# Tuning a nanobody against ECU09_1695

ECU09_1695 is a protein from Microsporidia, a group of spore-forming intracellular parasites. The sequence used here may be a single domain of it.

Target sequence: MLPESVSNLYKDLRSVACRFKSPAFGSYFLGKVEDDFKDIKLKSCDGKDERAIERYLEEQGKLLDVLKRQTDIYNMFYDDSSWI

Starting nanobody (VHH) sequence: QVQLQESGGGLVQPGGSLRLSCAASGFTGTVIAMSWVRQAPGEGREWVSMIISRDGRTYYADSVKGRFTIARDNVKNTLYLLMDSLKSDDTAVYYCARLIVDEDPDYNYPFSSVWGQGTQVTVSS

The two are predicted to dock like this:
Amino acid sequence: MLPESVSNLYKDLRSVACRFKSPAFGSYFLGKVEDDFKDIKLKSCDGKDERAIERYLEEQGKLLDVLKRQTDIYNMFYDDSSWI
Amino acid sequence: QVQLQESGGGLVQPGGSLRLSCAASGFTGTVIAMSWVRQAPGEGREWVSMIISRDGRTYYADSVKGRFTIARDNVKNTLYLLMDSLKSDDTAVYYCARLIVDEDPDYNYPFSSVWGQGTQVTVSS
């Protein structure tokens, strides 16, 4: 069973990734968040590998900080008429 | 790095059809979207269509909806734009573009776009 800290971080990551207005960036980051969460279930042997859990928390914590900043930046410049 | 080359443009009568192709070589980074953009003489660039790499969802500008179809061939690494019922207003240089993310968390997952050289489409009576 995965630690509560992992589940809480996943929920935060998913929440921020869903805030992207751009469907391209939103699809990419949400997909990454979901894929990484599925991967940690496997690599940690369902929460038993403490080293794998520590690496996930560190890496995904950095990703959360990035997503919080980048959603604000990307959404500020997003315009439905200027997709590229 | 990545180089995009469009082809398939030309002169066509109103009501005609064309298929544009965009071949990519020299891939780097993660492609998150591929698009077609056009520029008519004396005007700014206007997006035409986009396809999302992860799930294949397609988007079209209202001016082309129902007449144009975006498609991709992942084996050939080629993007297509099928244009039907062409109008004089469709006359433009058509560019393909790719939106790429560099998966580097130290630089906040920087993104960039790569563009081709363009192919001329002329619809004249």
């Amino acid at each position: 069973m995965l630690p509560e800290s992992v589940s809480n971080l996943y929920k935060d990551l998913r929440s921020v990734a869903c805030r992207f207005k751009s469907p391209a960036f939103g699809s990419y980051f949400l997909g990454k968040v979901e894929d990484d969460f599925k991967d940690i279930k496997l690599k940690s042997c369902d929460g038993k590998d403490e080293r794998a859990i520590e690496r996930y928390l560190e890496e995904q914590g950095k990703l959360l900080d990035v997503l919080k900043r980048q959603t604000d930046i990307y959404n500020m410049f997003y315009d439905d008429s200027s997709w590229i | 790095q990545v180089q995009l080359q469009e082809s398939g443009g030309g002169l066509v009568q109103p009501g005609g059809s064309l298929r544009l192709s965009c071949a990519a070589s020299g891939f780097t980074g993660t492609v998150i979207a591929m698009s077609w953009v056009r520029q008519a003489p004396g005007e700014g660039r206007e997006w035409v269509s986009m396809i999302i790499s992860r799930d294949g969802r397609t988007y079209y500008a209202d001016s082309v909806k129902g007449r144009f179809t975006i498609a991709r061939d992942n084996v050939k690494n080629t993007l297509y734009l099928l244009m039907d019922s062409l109008k004089s207003d469709d006359t433009a240089v058509y560019y393909c573009a790719r939106l790429i993310v560099d998966e580097d968390p130290d630089y906040n997952y920087p993104f960039s776009s790569v563009w081709g050289q363009g192919t001329q489409v002329t619809v004249s009576s």

Residues are numbered sequentially along each chain, without an antibody scheme. The site on the target was mostly helical, with one stretch running from Pro23 to Asp35 and another from Leu63 to Tyr74, plus a terminal loop carrying Trp83 and Ile84.

In the starting model, the nanobody's CDR1 and CDR2 loops lay against the first stretch, and CDR3 reached across both. CDR2 and the framework residue Trp47 met the terminal loop.

All structures and binding effects described here were computed, not measured. A script chose the mutations, and each mutant was built from and compared with the incumbent, the best design up to that point.

## Arg54 to Lys

Changing Arg54 to Lys in CDR2 gave a predicted loss, so the starting design stayed the incumbent. Arginine had rested against the target's Gly31 and formed a salt bridge with its Asp35, whereas the mutant could not be placed reliably. Lysine keeps the charge, but its shorter side chain and single amino group may make it a poorer partner for that aspartate.

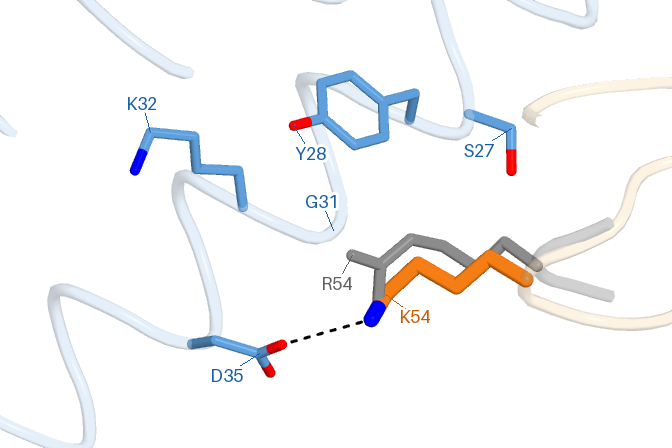
Arg54 to Lys near target Gly31 and Asp35, with the old side chain gray, the new one orange and target residues blue. Dashes in these pictures mark polar contacts in a single prediction; the description keeps to bonds found in a majority of the models.

## Arg57 to Trp

Mutating Arg57 to Trp, also in CDR2, left predicted binding about level and was not kept. Arginine had only grazed the target's Pro23 and Ser27, and tryptophan found no lasting partner, although the nanobody's Tyr109 picked up a contact with target Tyr28. A large ring probably offers little where it has no surface to cover.

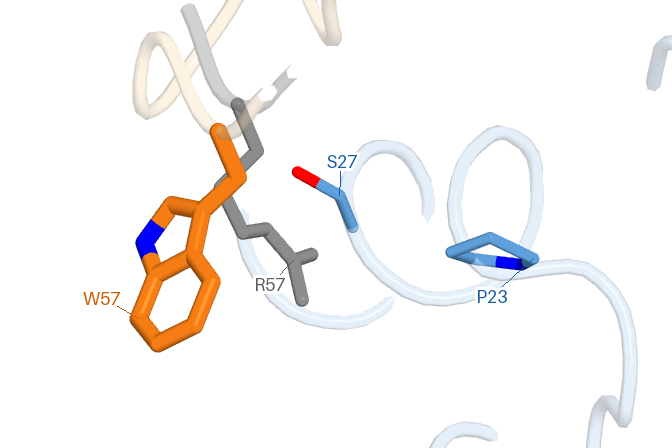
Arg57 to Trp beside target Pro23 and Ser27.

## Phe111 to Met

In CDR3, Phe111 to Met made no real difference to the prediction, and the incumbent stood. Phenylalanine had touched the target's Phe25 and Tyr74, while methionine reached only Phe25. Target Trp83 also traded one nanobody neighbor, Tyr59, for another, Ser35. A flexible hydrophobic chain seemed an adequate substitute for the ring.

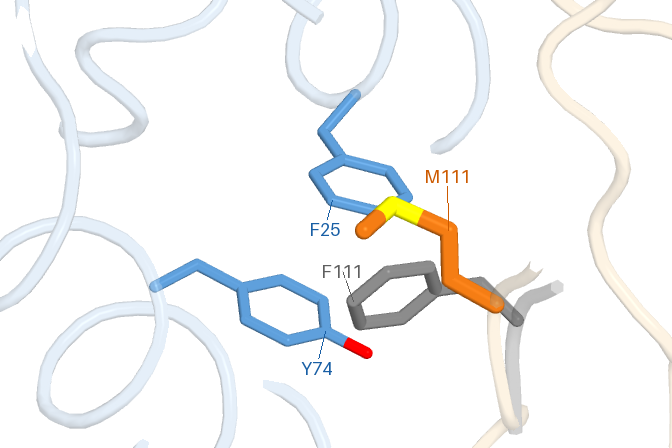
Phe111 to Met with target Phe25 and Tyr74.

## Ile32 to Leu, Met50 to Tyr and Arg57 to Lys

Combining Ile32 to Leu in CDR1 with Met50 to Tyr and Arg57 to Lys in CDR2 produced a predicted tie, and none was carried forward. Leucine kept isoleucine's contacts with the target's Ala24, Phe25 and Tyr28. Tyrosine met target Trp83 as methionine had, and lysine held no steady contact. Trp83 gained the nanobody's Ala33, Ser35 and Leu99 as neighbors and lost its Tyr59, a rearrangement with no net benefit.

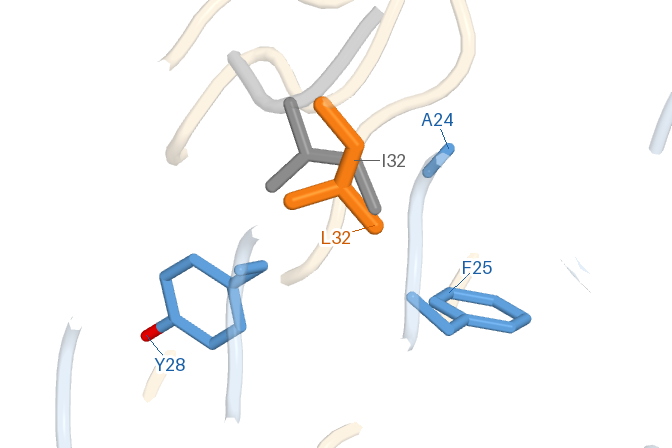
Ile32 to Leu against target Ala24, Phe25 and Tyr28.

## Ile32 to Val, Arg57 to Tyr and Phe111 to Trp

With one mutation in each CDR, Ile32 to Val, Arg57 to Tyr and Phe111 to Trp, predicted binding hardly moved, and the starting design remained in place. The smaller valine retained the target's Ala24 and Tyr28 but lost Phe25. Tryptophan added target Ile84 to phenylalanine's contacts, and the new tyrosine found no stable partner. A cost and a benefit may have canceled, though this mutant could not separate them.

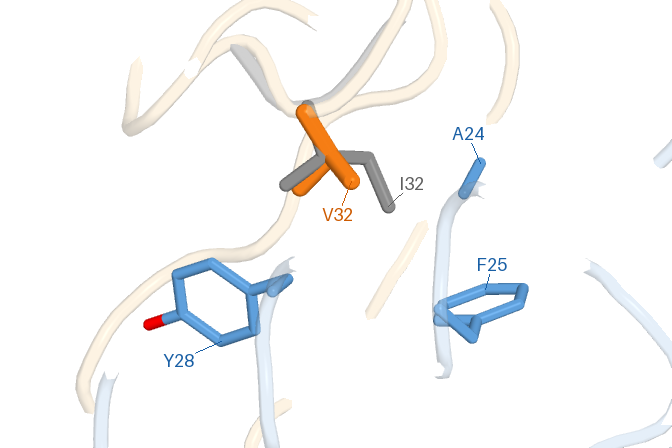
Ile32 to Val with target Ala24, Phe25 and Tyr28.

## Ser35 to Tyr, Arg54 to His and Tyr59 to Phe

Ser35 to Tyr in CDR1, together with Arg54 to His and Tyr59 to Phe in CDR2, brought a large predicted gain. This mutant became the incumbent.

Serine had scarcely reached the target's Ile84, but the tyrosine ring settled against it. Histidine gave up the salt bridge and only brushed target Ser27 and Gly31, while phenylalanine preserved the contacts with target Pro23 and Trp83. The nanobody's Trp47 shifted from Trp83 to Ser82. Better coverage of the hydrophobic Ile84 is a plausible explanation, but the gain belonged to the three mutations as a set.

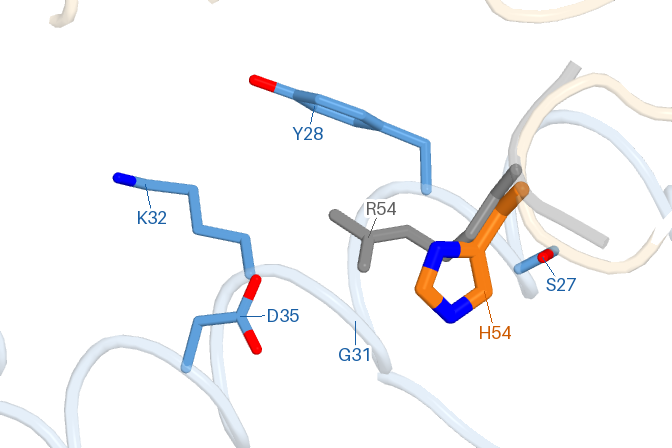
Arg54 to His near target Ser27, Gly31 and Asp35.

## Met50 to Phe

A large predicted loss followed Met50 to Phe in CDR2, and the mutation was dropped. In the incumbent, methionine had nestled against the target's Trp83 and Ile84, but the mutant had no trustworthy binding geometry. Tyrosine had been tolerated here in a mutant that still had Ser35, so rings were not excluded outright. Perhaps the nanobody's new Tyr35 left too little room for one.

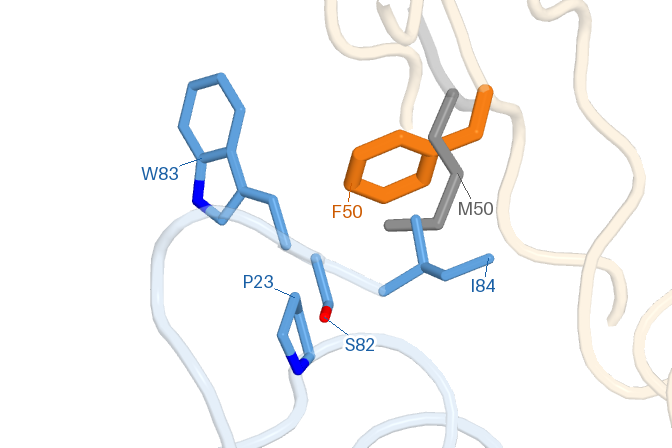
Met50 to Phe among target Pro23, Ser82, Trp83 and Ile84.

## Arg57 to Met, Val101 to Trp, Asn108 to Tyr and Phe111 to Ile

This mutant joined Arg57 to Met in CDR2 with Val101 to Trp, Asn108 to Tyr and Phe111 to Ile in CDR3. The predicted loss was large, and the incumbent held.

Valine had leaned on the target's Tyr28, whereas the much bulkier tryptophan met Phe29, Val66 and Gln70. Asparagine had touched target Val66 and made hydrogen bonds to Arg69 and, through the backbone, Gln70. Its replacement merely skimmed Gln70 and Ile73. Isoleucine kept target Phe25 and Tyr74 but lost Phe29, and methionine stayed peripheral. The whole nanobody shifted, taking its Ile52 and Phe59 off target Pro23. Added bulk and lost hydrogen bonds could both have contributed.

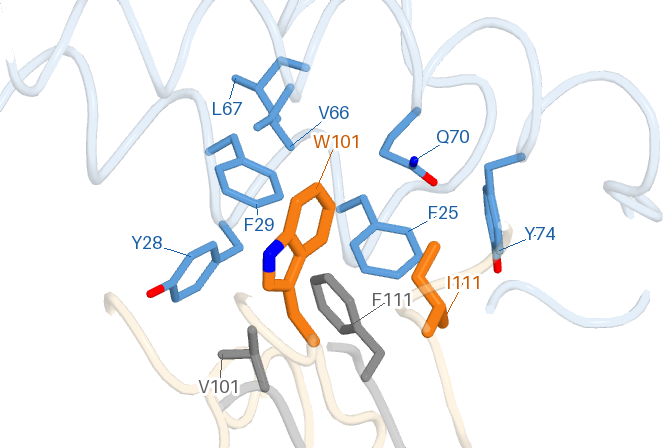
Val101 to Trp and Phe111 to Ile with target Phe25, Tyr28, Phe29, Val66, Gln70 and Tyr74.

## Ile32 to Val, Glu103 to Gln and Tyr109 to Pro

Ile32 to Val in CDR1, with Glu103 to Gln and Tyr109 to Pro in CDR3, caused a steep predicted loss and was discarded. No dependable model of the complex emerged. Previously, isoleucine had covered the target's Ala24, Phe25 and Tyr28, glutamate had hydrogen-bonded to Tyr28, and tyrosine had spanned Phe29, Lys32 and Leu63. Proline is a natural suspect because it removes that broad ring and constrains the backbone, but it was not tested alone.

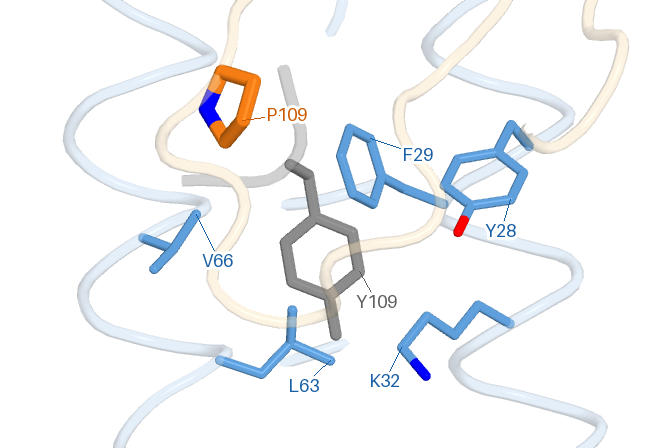
Tyr109 to Pro, overlaid on the incumbent's pose, with target Phe29, Lys32, Leu63 and Val66.

## His54 to Arg

Returning His54 to Arg in CDR2 yielded a predicted gain and a new incumbent. Where histidine had made only glancing contacts, arginine again lay against the target's Gly31 and paired with its Asp35. As a single mutation, this showed that arginine was preferred, probably for its reach and positive charge. It also suggested that the earlier triple mutant had advanced despite its histidine.

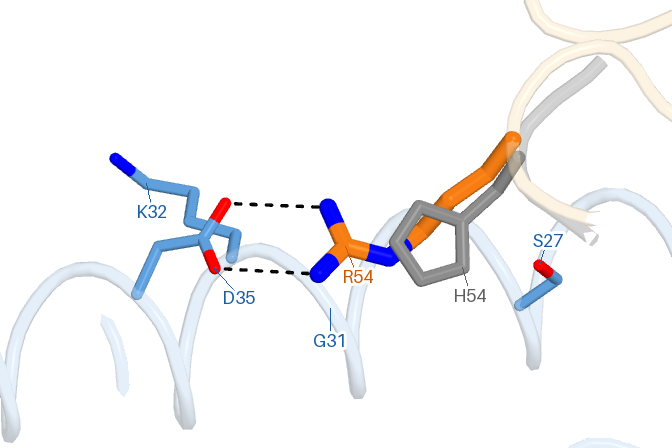
His54 to Arg with target Ser27, Gly31, Lys32 and Asp35.

## Ile32 to Gln

The CDR1 mutation Ile32 to Gln was rejected with a large predicted loss. Isoleucine had sat on the patch formed by the target's Ala24, Phe25 and Tyr28, and with glutamine the nanobody's placement became uncertain. Burying an amide on this largely nonpolar surface would probably cost hydrogen bonds to water without replacing them.

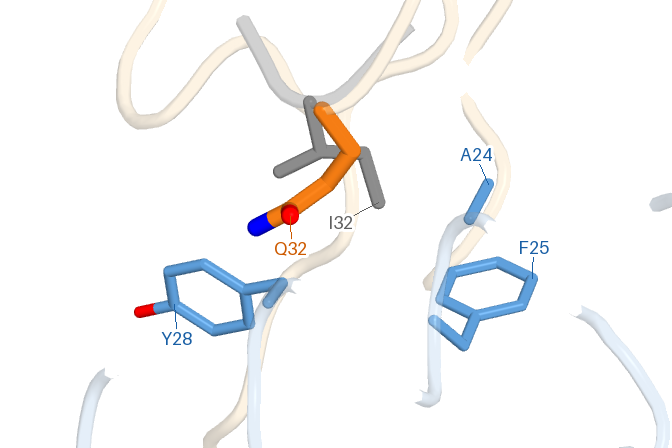
Ile32 to Gln, overlaid on the incumbent's pose, beside target Ala24, Phe25 and Tyr28.

## Ile32 to Glu

At the same position, Ile32 to Glu led to a heavy predicted loss, leaving the incumbent unchanged. Again, no convincing arrangement replaced isoleucine's fit against the target's Ala24, Phe25 and Tyr28. A carboxylate is generally costly to remove from water. Since leucine and valine had each appeared in a neutral combination, hydrophobic character seemed to matter more here than exact shape.

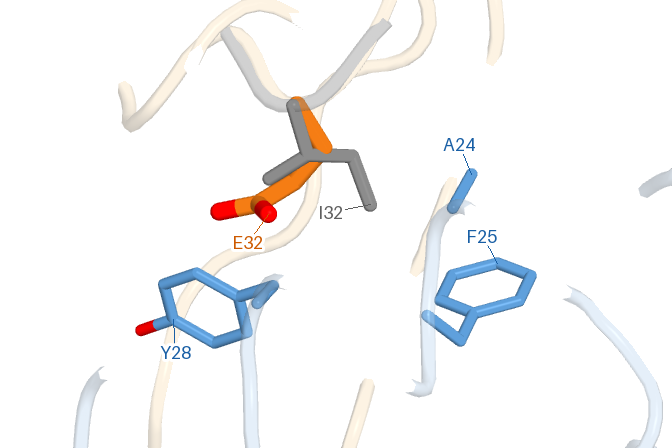
Ile32 to Glu, placed on the incumbent's pose, with target Ala24, Phe25 and Tyr28.

## Met34 to Ser, Phe59 to Tyr, Phe111 to Trp and Ser113 to Ile

Met34 to Ser in CDR1, Phe59 to Tyr in CDR2, and Phe111 to Trp and Ser113 to Ile in CDR3 together gave a predicted gain. All four passed into the new incumbent.

Their own contacts changed little. Position 34 stayed off the target, tyrosine kept target Pro23 and Trp83, tryptophan kept Phe25 and Tyr74, and isoleucine just reached Ile84. Elsewhere, the nanobody's Tyr35, Trp47 and Val101 gained contacts with target Trp83, Ile84 and Phe25, respectively, while its Leu99 left Ile84. The hydrophobic surfaces may have settled together more closely, but no single mutation could be credited.

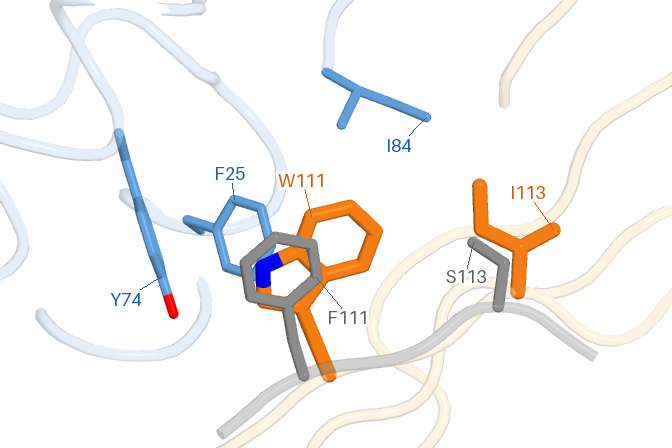
Phe111 to Trp and Ser113 to Ile near target Phe25, Tyr74 and Ile84.

## Tyr109 to Ser

Switching Tyr109 to Ser in CDR3 resulted in a large predicted loss, so tyrosine stayed. Its ring had bridged both helical stretches of the target, touching Phe29, Lys32, Leu63 and Val66. Serine made only faint contact with Phe29 and Tyr74. Among other rearrangements, the nanobody's Asn108 lost its hydrogen bond to target Arg69, and its Thr30 left Tyr28. The ring therefore appeared to steady the interface beyond its immediate neighbors.

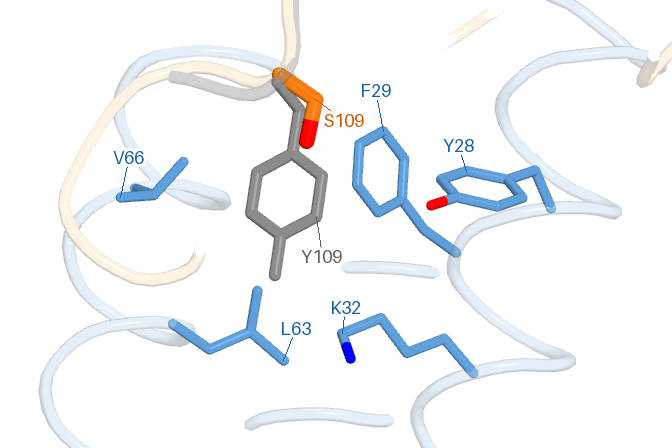
Tyr109 to Ser among target Tyr28, Phe29, Lys32, Leu63 and Val66.

## Gly29 to Phe, Met50 to Tyr and Arg57 to Lys

For Gly29 to Phe in CDR1, combined with Met50 to Tyr and Arg57 to Lys in CDR2, the result was a large predicted loss, and none was retained. Neither the phenylalanine nor the lysine engaged the target steadily. Tyrosine still touched target Trp83, but the surrounding contacts changed. The nanobody's Tyr35 and Trp47 both lost Ile84, and Trp47 also lost Ser82. Their new hydrogen bonds to the target loop's backbone apparently did not compensate.

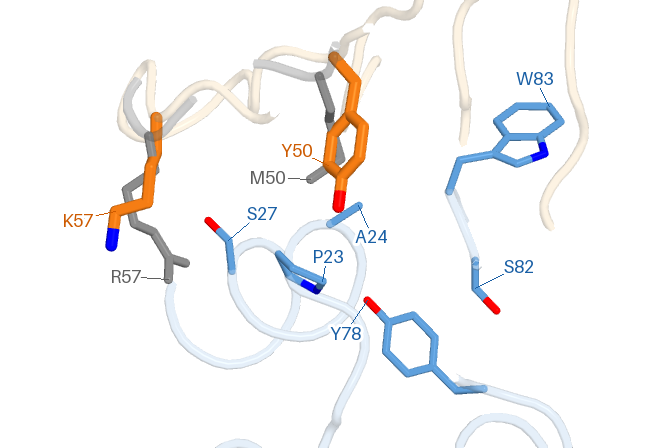
Met50 to Tyr and Arg57 to Lys with target Pro23, Ser27, Ser82 and Trp83.

## Met50 to Tyr

On its own, Met50 to Tyr produced a large predicted loss, and the incumbent kept its methionine. That side chain had pressed against the target's Trp83, while tyrosine only grazed Pro23. The nanobody's Tyr35 and Trp47 again came away from target Ile84, even as new contacts formed with Trp83.

This mutation was thus enough to account for the preceding result. Both aromatic replacements fared badly alongside Tyr35, whereas tyrosine had been tolerated alongside Ser35. That pattern fits crowding around the target loop, although the backgrounds differed elsewhere too.

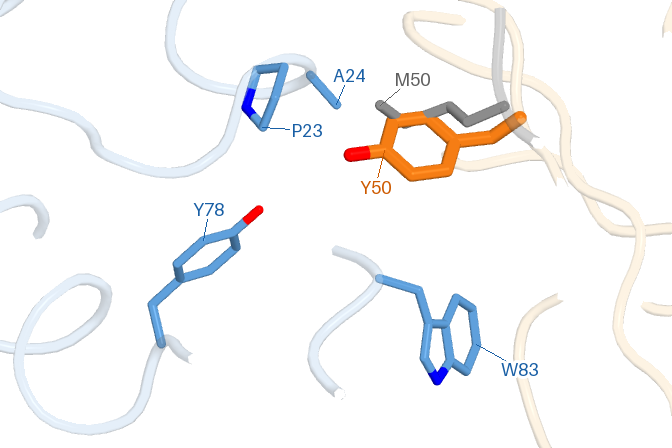
Met50 to Tyr beside target Pro23, Ala24, Tyr78 and Trp83.

## Val101 to Ile

Predicted binding was essentially unchanged by Val101 to Ile in CDR3, and valine was retained. Isoleucine preserved the contacts with the target's Phe25 and Tyr28 and added Phe29. There seemed to be room for an extra carbon, but little reward for it.

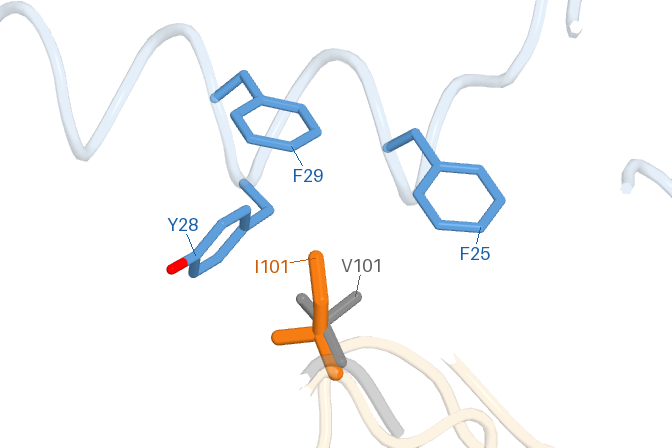
Val101 to Ile against target Phe25, Tyr28 and Phe29.

## The final design

The best design overall was the incumbent established by the mutations at positions 34, 59, 111 and 113. It showed a large predicted gain over the start, with a confidently modeled interface. Because positions 54 and 59 had returned to their starting residues, its net mutations were Met34 to Ser, Ser35 to Tyr, Phe111 to Trp and Ser113 to Ile.

Final sequence: QVQLQESGGGLVQPGGSLRLSCAASGFTGTVIASYWVRQAPGEGREWVSMIISRDGRTYYADSVKGRFTIARDNVKNTLYLLMDSLKSDDTAVYYCARLIVDEDPDYNYPWSIVWGQGTQVTVSS

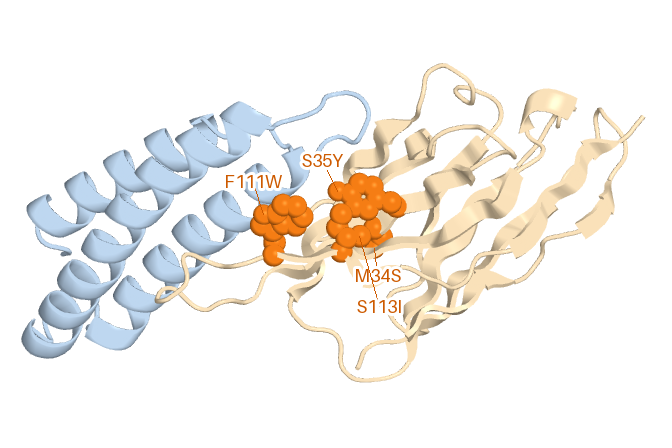
The final complex, with the target pale blue, the nanobody pale orange and side chains that differ from the start as orange spheres.

## What this target wants from a binder

The predictions favored hydrophobic coverage of the target's helices, supported by a few polar contacts. Single mutations gave the clearest evidence for a nonpolar side chain at nanobody position 32, over target Ala24, Phe25 and Tyr28, and for a broad ring at 109, spanning Phe29, Lys32, Leu63 and Val66. At position 54 they favored arginine, paired with target Asp35, over lysine or histidine.

Around the target's Trp83 and Ile84, the best models combined the nanobody's Tyr35 and Trp47 with a flexible Met50. Position 101 accepted valine or isoleucine, and 111 accepted phenylalanine, methionine or tryptophan. The nanobody's Glu103 and Asn108 supplied hydrogen bonds to target Tyr28 and Arg69, though neither was tested alone, and position 57 never gained a firm contact.

The predictions argued against polar or charged residues at 32, against removing the ring at 109, and against an aromatic residue at 50 when tyrosine occupied 35.